# A nanobody against the Chromobacteriaceae pathogenicity locus protein Cdd1

Starting nanobody: EVQLVESGGGLVQPGGSLTLSCAASGSTISTYSMAWYRQAPGKKRELVAGININGRTNYMDSVKGRFTISRDNAKNSVYLQMNSLRAEDTAVYYCAALSVLDIRDTYWGQGTLVTVSS

Cdd1 target: MHPARCPPASAAVDLLQLPNVGPAMAADFHLLGYHSPQSLRQADPYMLYQALCQQTGVRHDPCVLDVFIAVAHYLQQDEALPWWHFTAQRKAALAARAVGSAWPLVQ

Here is the predicted structure of the unmutated complex.
């Protein structure tokens, strides 16, 4: 659903009501075993992206991870935003994880 | 690199319980997101439960309320408590760690077989 049309997060009962989620993305959630917005409230979007790649055998475009982050943000903060608002955050988080526990450096 | 060894699988009756353990070595798991996957015969491997470095958990719908993932960083171990087991839970269960170098790479254990049968 377009972010501007999303209900309050507490009122979302269908995956298609989630921001940036169309039929294809809803099918991906169903493949992962997540069938409702309630199922996704605690889910880590990075783990969902990893699982999607593993279960489909495809290295999905990173914007899929940004959609997952946008959904997690909406369910936790009640704010529906376009997925590209999270691209910089995702790149920073992946860079920090690539350096491991060195960020911030233990020094 | 982390090495993972699962244990605790076995034969159990429907409605029974099992605890799976995953012992990690070669690296501390404190900086890894950890997960349990399972693979039934003739099916693709699927994510069952995950726990991130902050302790946030996630579960597939079919196991939510029945399974609990936990981590003990001091023992370098991850656990899966499985309650109210059903025949459809029969699978090889794999412990998995997300790579800090590429989240699309996963380190796998060898797996432990869980059979739910009367």
């Amino acid at each position: 659903m377009h972010p501007a049309r999303c209900p309050p997060a507490s009122a979302a009962v269908d995956l298609l009501q989630l921001p940036n989620v169309g039929p294809a993305m809803a099918a991906d959630f169903h493949l992962l075993g997540y069938h409702s917005p309630q199922s996704l409230r605690q889910a880590d979007p990075y783990m969902l992206y990893q699982a999607l790649c593993q279960q489909t055998g495809v290295r999905h475009d990173p914007c899929v991870l940004d959609v997952f982050i946008a959904v997690a943000h909406y369910l936790q903060q009640d704010e529906a935003l376009p997925w590209w608002h999270f691209t910089a955050q995702r790149k920073a988080a992946l860079a920090a994880r690539a350096v491991g526990s060195a960020w911030p450096l233990v020094q | 690199e982390v090495q993972l060894v699962e244990s605790g699988g076995g034969l159990v009756q429907p409605g029974g319980s099992l605890t799976l353990s995953c012992a990690a070595s070669g690296s501390t798991i404190s900086t890894y997101s950890m997960a349990w996957y399972r693979q039934a015969p003739g099916k693709k491997r699927e994510l069952v439960a995950g726990i991130n470095i902050n302790g946030r958990t996630n579960y597939m719908d079919s196991v939510k309320g029945r399974f609990t993932i936990s981590r003990d960083n001091a023992k370098n171990s991850v656990y899966l408590q499985m309650n109210s087991l059903r025949a459809e839970d029969t699978a090889v269960y794999y412990c998995a760690a997300l790579s800090v170098l590429d989240i699309r790479d996963t380190y796998w254990g060898q797996g432990t077989l869980v059979t739910v049968s009367s």

The starting design lay against Cdd1 with both its framework and its binding loops (CDRs). Binder residues 58 to 61 held the target loop around Tyr34, framework side chains met target Ala51 and Gln54, and CDR3 reached target Tyr49, Gln50, Arg59 and Leu94. Numbering is sequential along each chain.

All structures and effects on binding were computed, not measured. Each trial made two replacements in the binder, starting from the best design so far, and only improvements were carried forward.

## CDR2 and CDR3

Trial 1 changed Ile103 to Pro and Asp105 to Thr. The isoleucine had rested on target Tyr49 and Leu94, while the aspartate had a salt bridge to target Arg59 and a backbone hydrogen bond to Gln50. Predicted binding deteriorated sharply versus the starting design, and no reliable pose emerged. Proline may have distorted the loop, or the lost charge may have mattered.

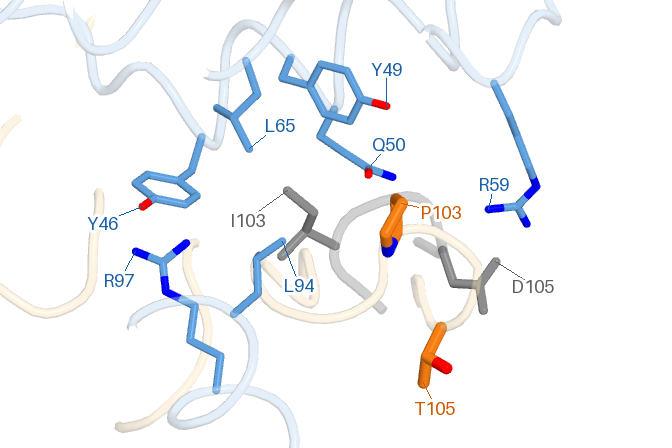
Ile103 to Pro and Asp105 to Thr on the earlier pose near target Tyr49, Arg59 and Leu94, with old side chains gray, new ones orange and target residues blue. The close-ups each come from a single predicted structure, whose polar contacts are dashed; the description keeps to bonds found in a majority of the models.

Trial 2 changed Asn58 to Lys and Ile103 to Tyr. The asparagine had hydrogen-bonded to target Tyr34 and touched Ala43, and the isoleucine had met target Tyr49 and Leu94. For this pair, modelled binding got much worse. The binder could not be placed with confidence, perhaps because the longer side chains crowded their sites.

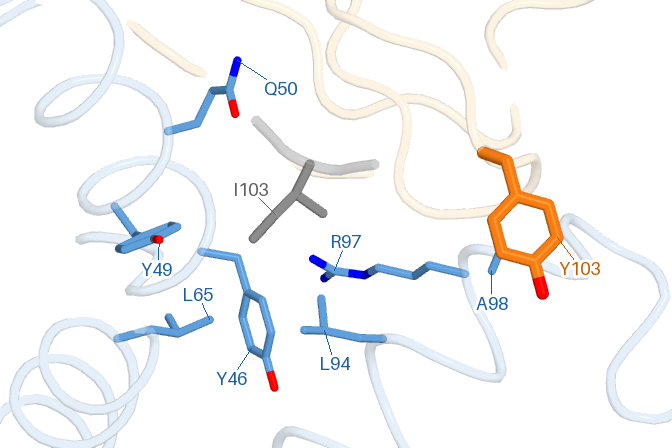
Ile103 to Tyr on the earlier pose, near target Tyr49 and Leu94.

Trial 3 changed Arg56 to Lys and Asp105 to Ser. The arginine had only grazed target Gln42, Ala43 and Gln76, whereas the aspartate had paired with target Arg59. In silico, the replacements lowered affinity greatly and left the pose uncertain. As in trial 1, losing the salt bridge was a possible cause.

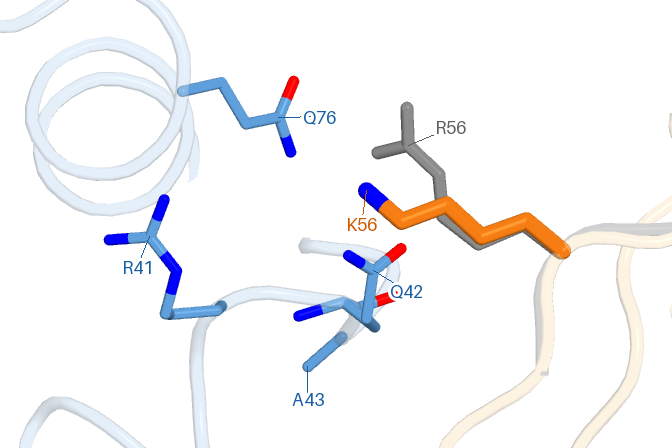
Arg56 to Lys on the earlier pose, near target Gln42 and Ala43.

Trial 4 changed Arg56 to Ser, at the fringe of target Gln42, and Asn58 to Leu, beside target Tyr34. With both in place, predicted binding fell steeply. No dependable pose remained to inspect, but a leucine side chain could not have supplied asparagine's hydrogen bond.

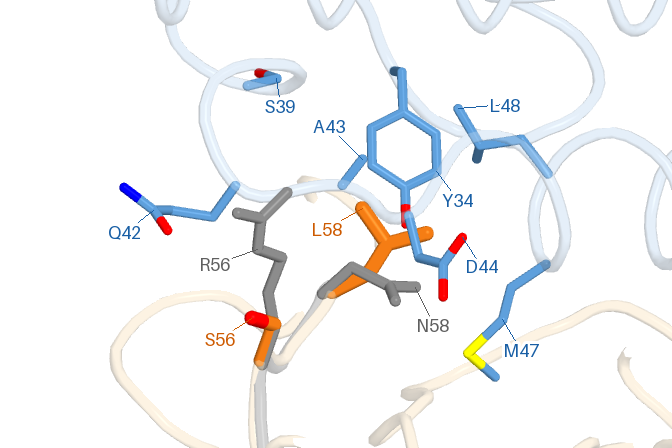
Arg56 to Ser and Asn58 to Leu on the earlier pose, near target Tyr34 and Gln42.

Trial 5 changed Gly50 to Ile and Asp102 to Glu. The glycine had brushed target Met47, and the aspartate had formed a salt bridge with target Arg59. Computed binding deteriorated badly, with no settled pose. Since glutamate kept the charge, bulk at the former glycine seemed the likelier cause, though it was not tested alone.

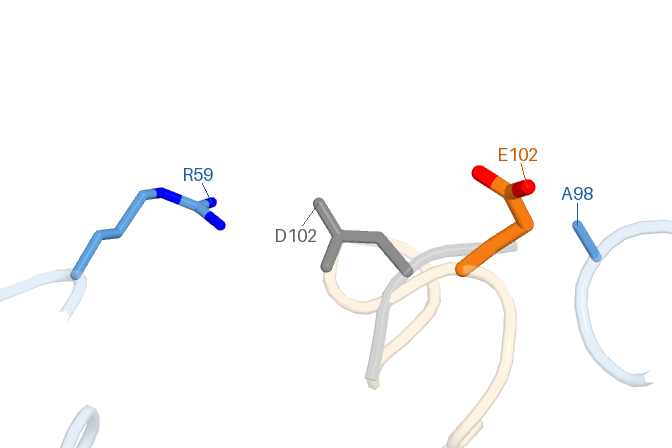
Asp102 to Glu on the earlier pose, near target Arg59 and Ala98.

Trial 6 changed Arg56 to Ser and Ile103 to Asn, at the light contact with target Gln42 and the packing against target Tyr49 and Leu94, respectively. Here modelled binding got far worse, and the placement was unreliable. A polar amide probably suited that hydrophobic patch poorly.

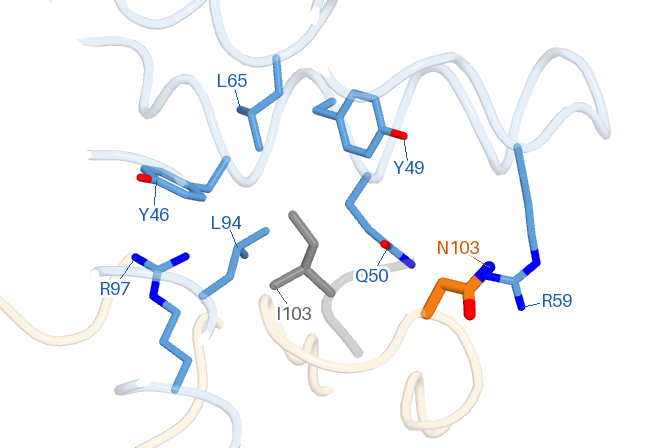
Ile103 to Asn on the earlier pose, near target Tyr49 and Leu94.

## The three loops and the target's helices

Trial 7 changed Thr31 to Gly and Leu101 to Thr. The threonine had leaned on target Ser101, and the leucine had no consistent partner. In silico, the pair raised affinity greatly, giving a new best design so far.

Binder Gly31 and Leu98 gained backbone hydrogen bonds to target Arg97, while binder Ile53 and Asn54 reached target Ala102 and Leu105, respectively. Binder Thr101 made no lasting contact. Glycine's flexibility may have let CDR1 settle closer, although an indirect effect of Thr101 on CDR3 remained possible.

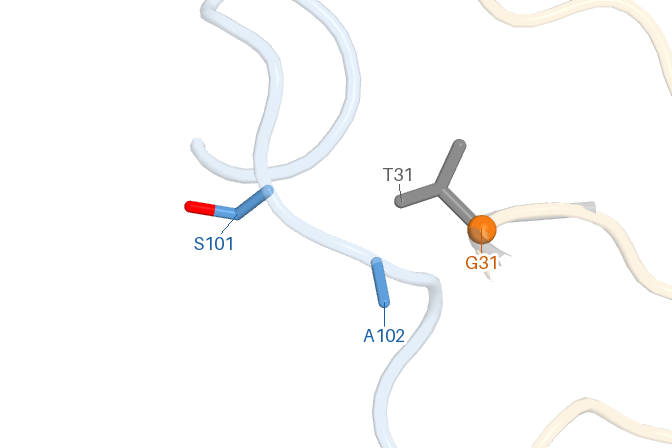
Thr31 to Gly, near target Ser101 and Ala102.

Trial 8 changed Arg56 to Tyr and Leu98 to Asp. The arginine by then hydrogen-bonded to the backbone of target Gln42 and Ala43, and the leucine lay against target Gln50, Arg97 and Trp103. With these replacements, predicted binding fell sharply and no trustworthy pose was found. Burying a charge and losing arginine's bonds could each have been costly.

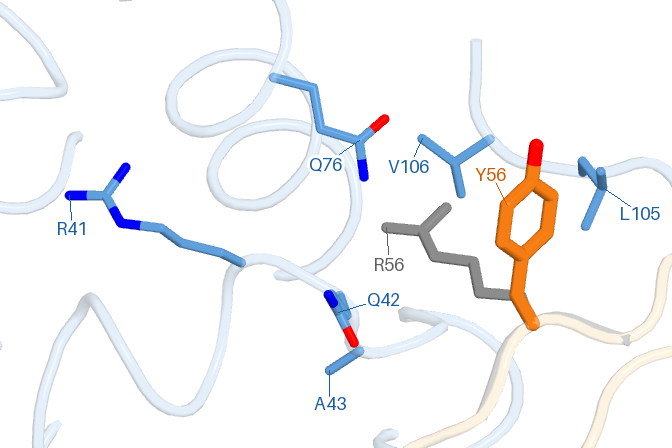
Arg56 to Tyr on the earlier pose, near target Gln42 and Ala43.

Trial 9 changed Gly31 back to Thr and Ile103 to Trp. The glycine had bonded to target Arg97, and the isoleucine had nestled among target Tyr46, Tyr49, Leu94 and Trp103. Computed binding deteriorated versus the best design so far.

The new tryptophan lay instead on target Cys53, Gln54 and Gly57, and binder Arg104 lost its packing on target Tyr49 and Cys53. Binder residues 31 and 98 both lost their bonds to target Arg97. The large ring may have displaced CDR3, but the restored threonine could also have contributed.

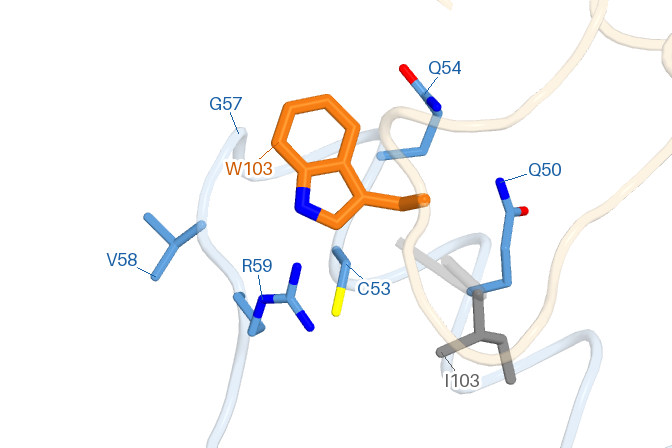
Ile103 to Trp near target Cys53, Gln54 and Gly57, with the old binder laid onto the new pose.

Trial 10 changed Ser33 to Leu and Arg56 to Gln. The serine had touched target Met47, and the arginine had bonded to the target backbone at Gln42 and Ala43. For this pair, modelled binding got much worse, without a credible pose. Leucine may have been too bulky, or glutamine too short.

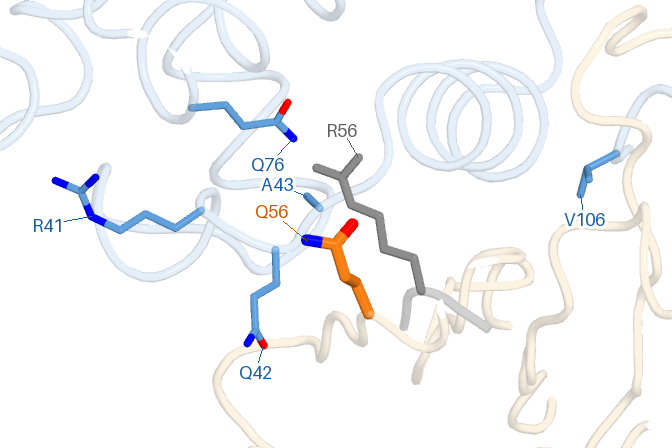
Arg56 to Gln, near target Gln42, Ala43 and Gln76.

Trial 11 changed Ser99 to Trp and Arg104 to Trp. The serine had made a backbone hydrogen bond to target Arg97. The arginine had lain on target Tyr49, Cys53 and Arg59, putting two positive charges close together. In silico, the replacements raised affinity, and both were carried forward.

Binder Trp99 kept the backbone bond and added packing against target Tyr46, Ala93, Leu94 and Arg97. Binder Trp104 covered the same three residues as the arginine, without its charge. Binder Val2 and Ser27 gained contact with target Trp103, while binder Ser33, Ile53 and Asn54 lost packing. Greater burial and relief of repulsion probably outweighed those losses, though the two replacements were not separated.

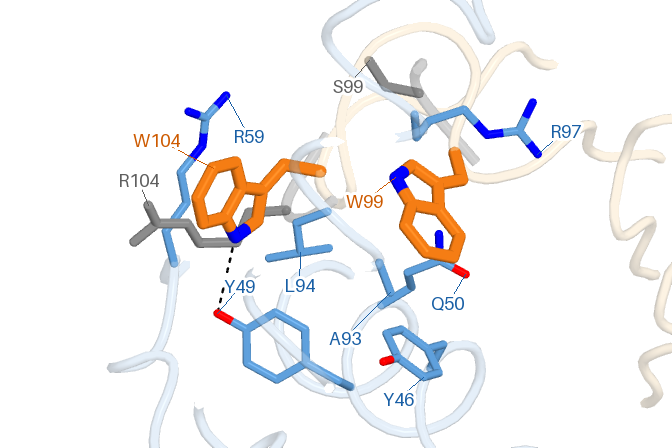
Ser99 to Trp and Arg104 to Trp, near target Tyr46, Tyr49, Arg59 and Arg97.

Trial 12 changed Ser33 to Ile and Leu98 to His. The serine had just reached target Met47, and the leucine had covered target Met47 and Gln50. With the pair in place, predicted binding fell far below the best design so far. Binder Ile33 met target Tyr46 and Met47, but His98 kept only target Gln50, and binder Val2 and Ser27 left target Trp103. Added bulk in the middle may have pried the edge loose.

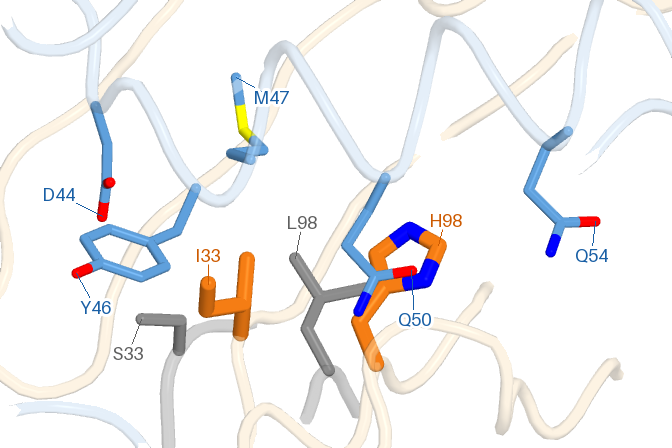
Ser33 to Ile and Leu98 to His, near target Tyr46, Met47 and Gln50.

## Around target Trp103 and Tyr34

Trial 13 changed Thr28 to Pro and Asn58 to His. The threonine had skimmed target Trp103, and the asparagine had bonded to target Tyr34. Computed binding deteriorated greatly. The histidine kept that bond and touched target Gln42, Ala43 and Met47, but the pose shifted and CDR1 lost contacts with target Trp103 and Arg97. Either the larger ring or proline's rigidity could have moved the binder.

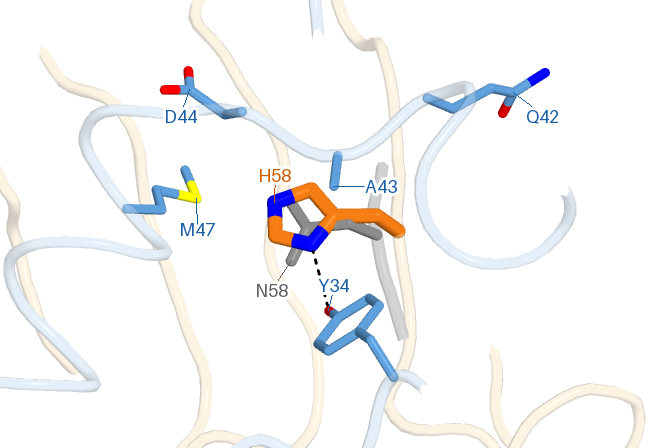
Asn58 to His, near target Tyr34, Ala43 and Met47.

Trial 14 changed Tyr32 to Phe and Asn58 to Phe. The tyrosine had lain against target Arg97, Trp103 and Pro104, hydrogen-bonding to Trp103, while the asparagine had bonded to target Tyr34. Here modelled binding got far worse. Binder Phe32 retained only packing on target Trp103. Binder Phe58 spread over target Tyr34, Ala43, Asp44 and Met47 without a hydrogen bond, and binder Asn52 lost its bond to target Asp44. Extra packing apparently did not make up for the polar contacts.

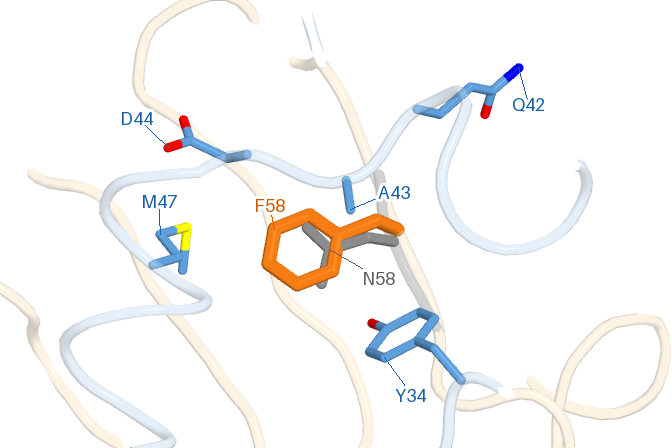
Asn58 to Phe, near target Tyr34, Asp44 and Met47.

Trial 15 changed Tyr32 to Phe and Trp104 to Asp. The tyrosine had held target Trp103, and the binder's tryptophan had covered target Tyr49, Cys53 and Arg59. In silico, affinity dropped greatly. The aspartate scarcely reached target Arg59 despite its opposite charge, the phenylalanine had no stable contact, and binder Trp99 left target Tyr46 and Ala93. Position 104 seemed to need packing surface more than a complementary charge.

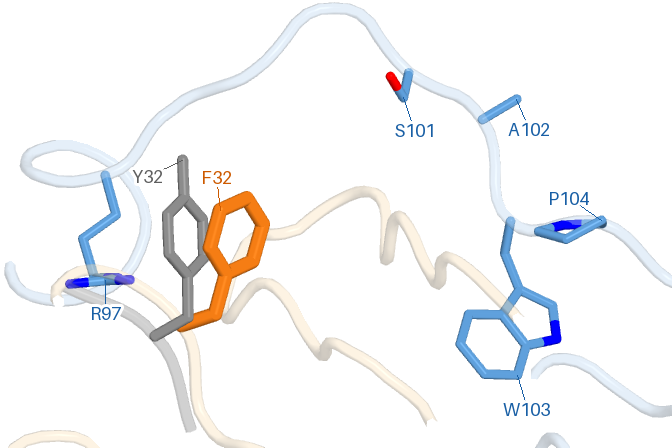
Tyr32 to Phe, near target Arg97, Trp103 and Pro104.

## Around target Tyr46, Leu94 and Arg97

Trial 16 changed Ser33 to Leu and Trp99 to Ser. The serine had grazed target Met47, and the tryptophan had sat among target Tyr46, Ala93, Leu94 and Arg97. With both in place, predicted binding fell steeply, leaving no reliable pose. Lost aromatic packing and crowding at position 33 were both plausible causes.

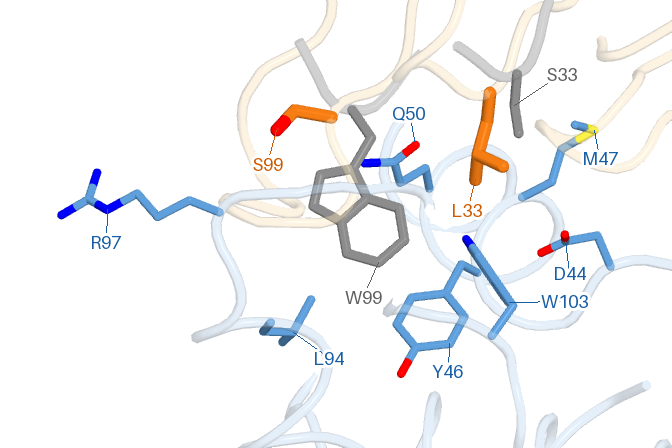
Ser33 to Leu and Trp99 to Ser, near target Tyr46, Met47 and Arg97.

Trial 17 changed Trp99 to Ser and Ile103 to Pro. Both old side chains had pressed against target Tyr46 and Leu94. Computed binding deteriorated sharply. The serine only brushed target Gln50, and the proline kept just a backbone hydrogen bond to it. Binder Asp102 regained its salt bridge to target Arg59, which apparently could not replace the hydrophobic cluster.

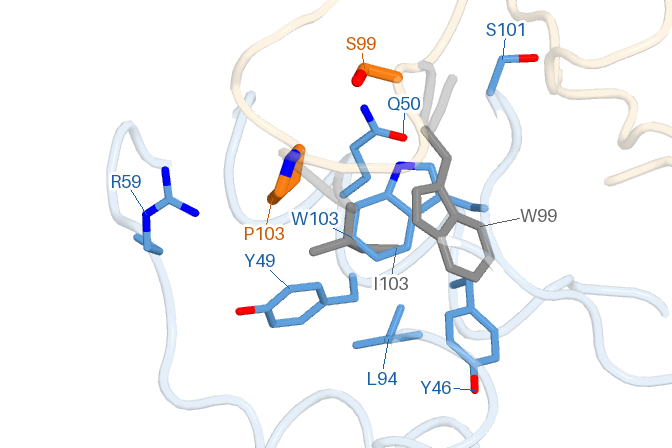
Trp99 to Ser and Ile103 to Pro, near target Tyr46, Gln50 and Leu94.

Trial 18 changed Asn58 to Lys and Ile103 to Arg. The asparagine had bonded to target Tyr34, and the isoleucine had fitted among target Tyr46, Tyr49, Gln50 and Leu94. For this pair, modelled binding got much worse and the pose became uncertain. Long, charged side chains probably fitted one or both sites poorly.

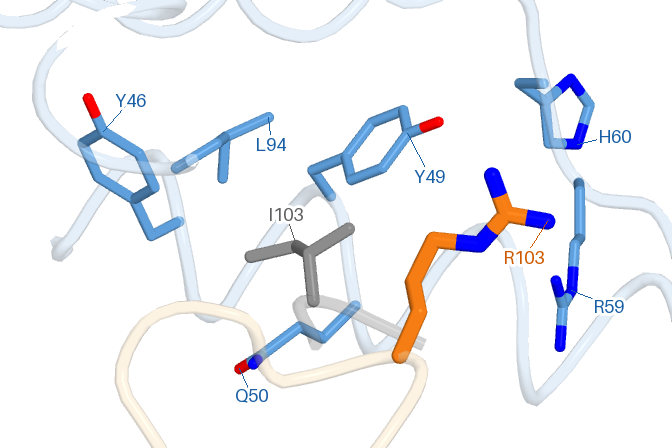
Ile103 to Arg on the earlier pose, near target Tyr49, Arg59 and Leu94.

Trial 19 changed Gly26 to Arg and Tyr32 to Phe. The glycine had skimmed the target's tail from Pro104 to Gln107, and the tyrosine had engaged target Arg97, Trp103 and Pro104. In silico, affinity stayed about the same, so the pair was not kept.

The arginine found no steady partner, the phenylalanine rested on target Arg97, and binder Thr106 gained a hydrogen bond to target Gln54. The tyrosine hydroxyl thus appeared dispensable here, suggesting that the losses in trials 14 and 15 owed more to positions 58 and 104.

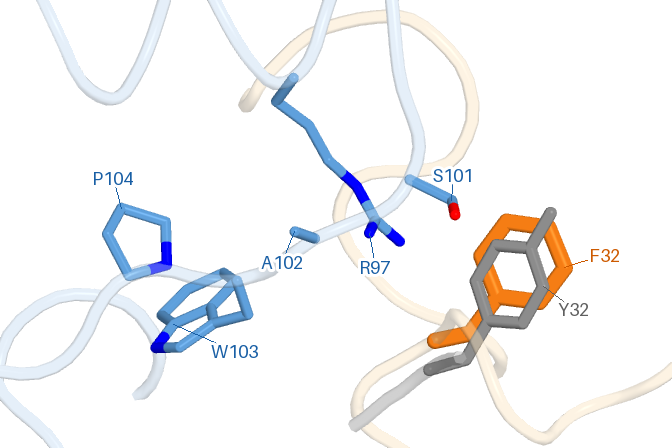
Tyr32 to Phe, near target Arg97, Trp103 and Pro104.

## The whole interface

The best design overall came from trial 11 and carried Thr31 to Gly, Ser99 to Trp, Leu101 to Thr and Arg104 to Trp. Its interface was modelled with confidence, and its predicted binding was far better than at the start.

Final nanobody: EVQLVESGGGLVQPGGSLTLSCAASGSTISGYSMAWYRQAPGKKRELVAGININGRTNYMDSVKGRFTISRDNAKNSVYLQMNSLRAEDTAVYYCAALWVTDIWDTYWGQGTLVTVSS

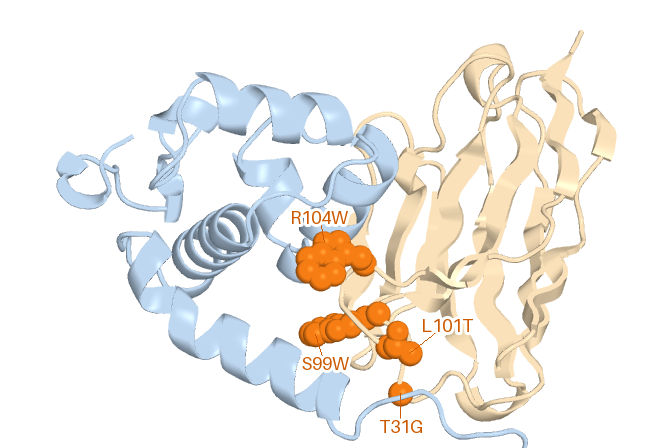
The final complex, with the target pale blue, the binder pale orange and side chains that differ from the start as orange spheres.

The predictions favored a hydrophobic CDR3, with binder Trp99 and Ile103 sharing target Tyr46 and Leu94, binder Leu98 on target Met47, and a large, uncharged residue at binder position 104 beside target Tyr49 and Arg59. In CDR1 they favored Gly31, whose backbone bonded to target Arg97, and accepted either Tyr or Phe at position 32. At the other side, the preferred design kept binder Arg56 by target Gln42, the short amide of binder Asn58 on target Tyr34, and binder Asp61, never varied, on target Gly33, His35 and Ser39.

Because replacements came in pairs, the lessons on what to avoid remained inferences. The predictions disfavored designs with bulk at binder positions 33 and 50, polar or charged residues at 98, small side chains at 99 or 104, or any of the replacements tried at 56, 58, 103 and 105. New local packing did not raise predicted binding when CDR1 also lost contacts around target Arg97 and Trp103.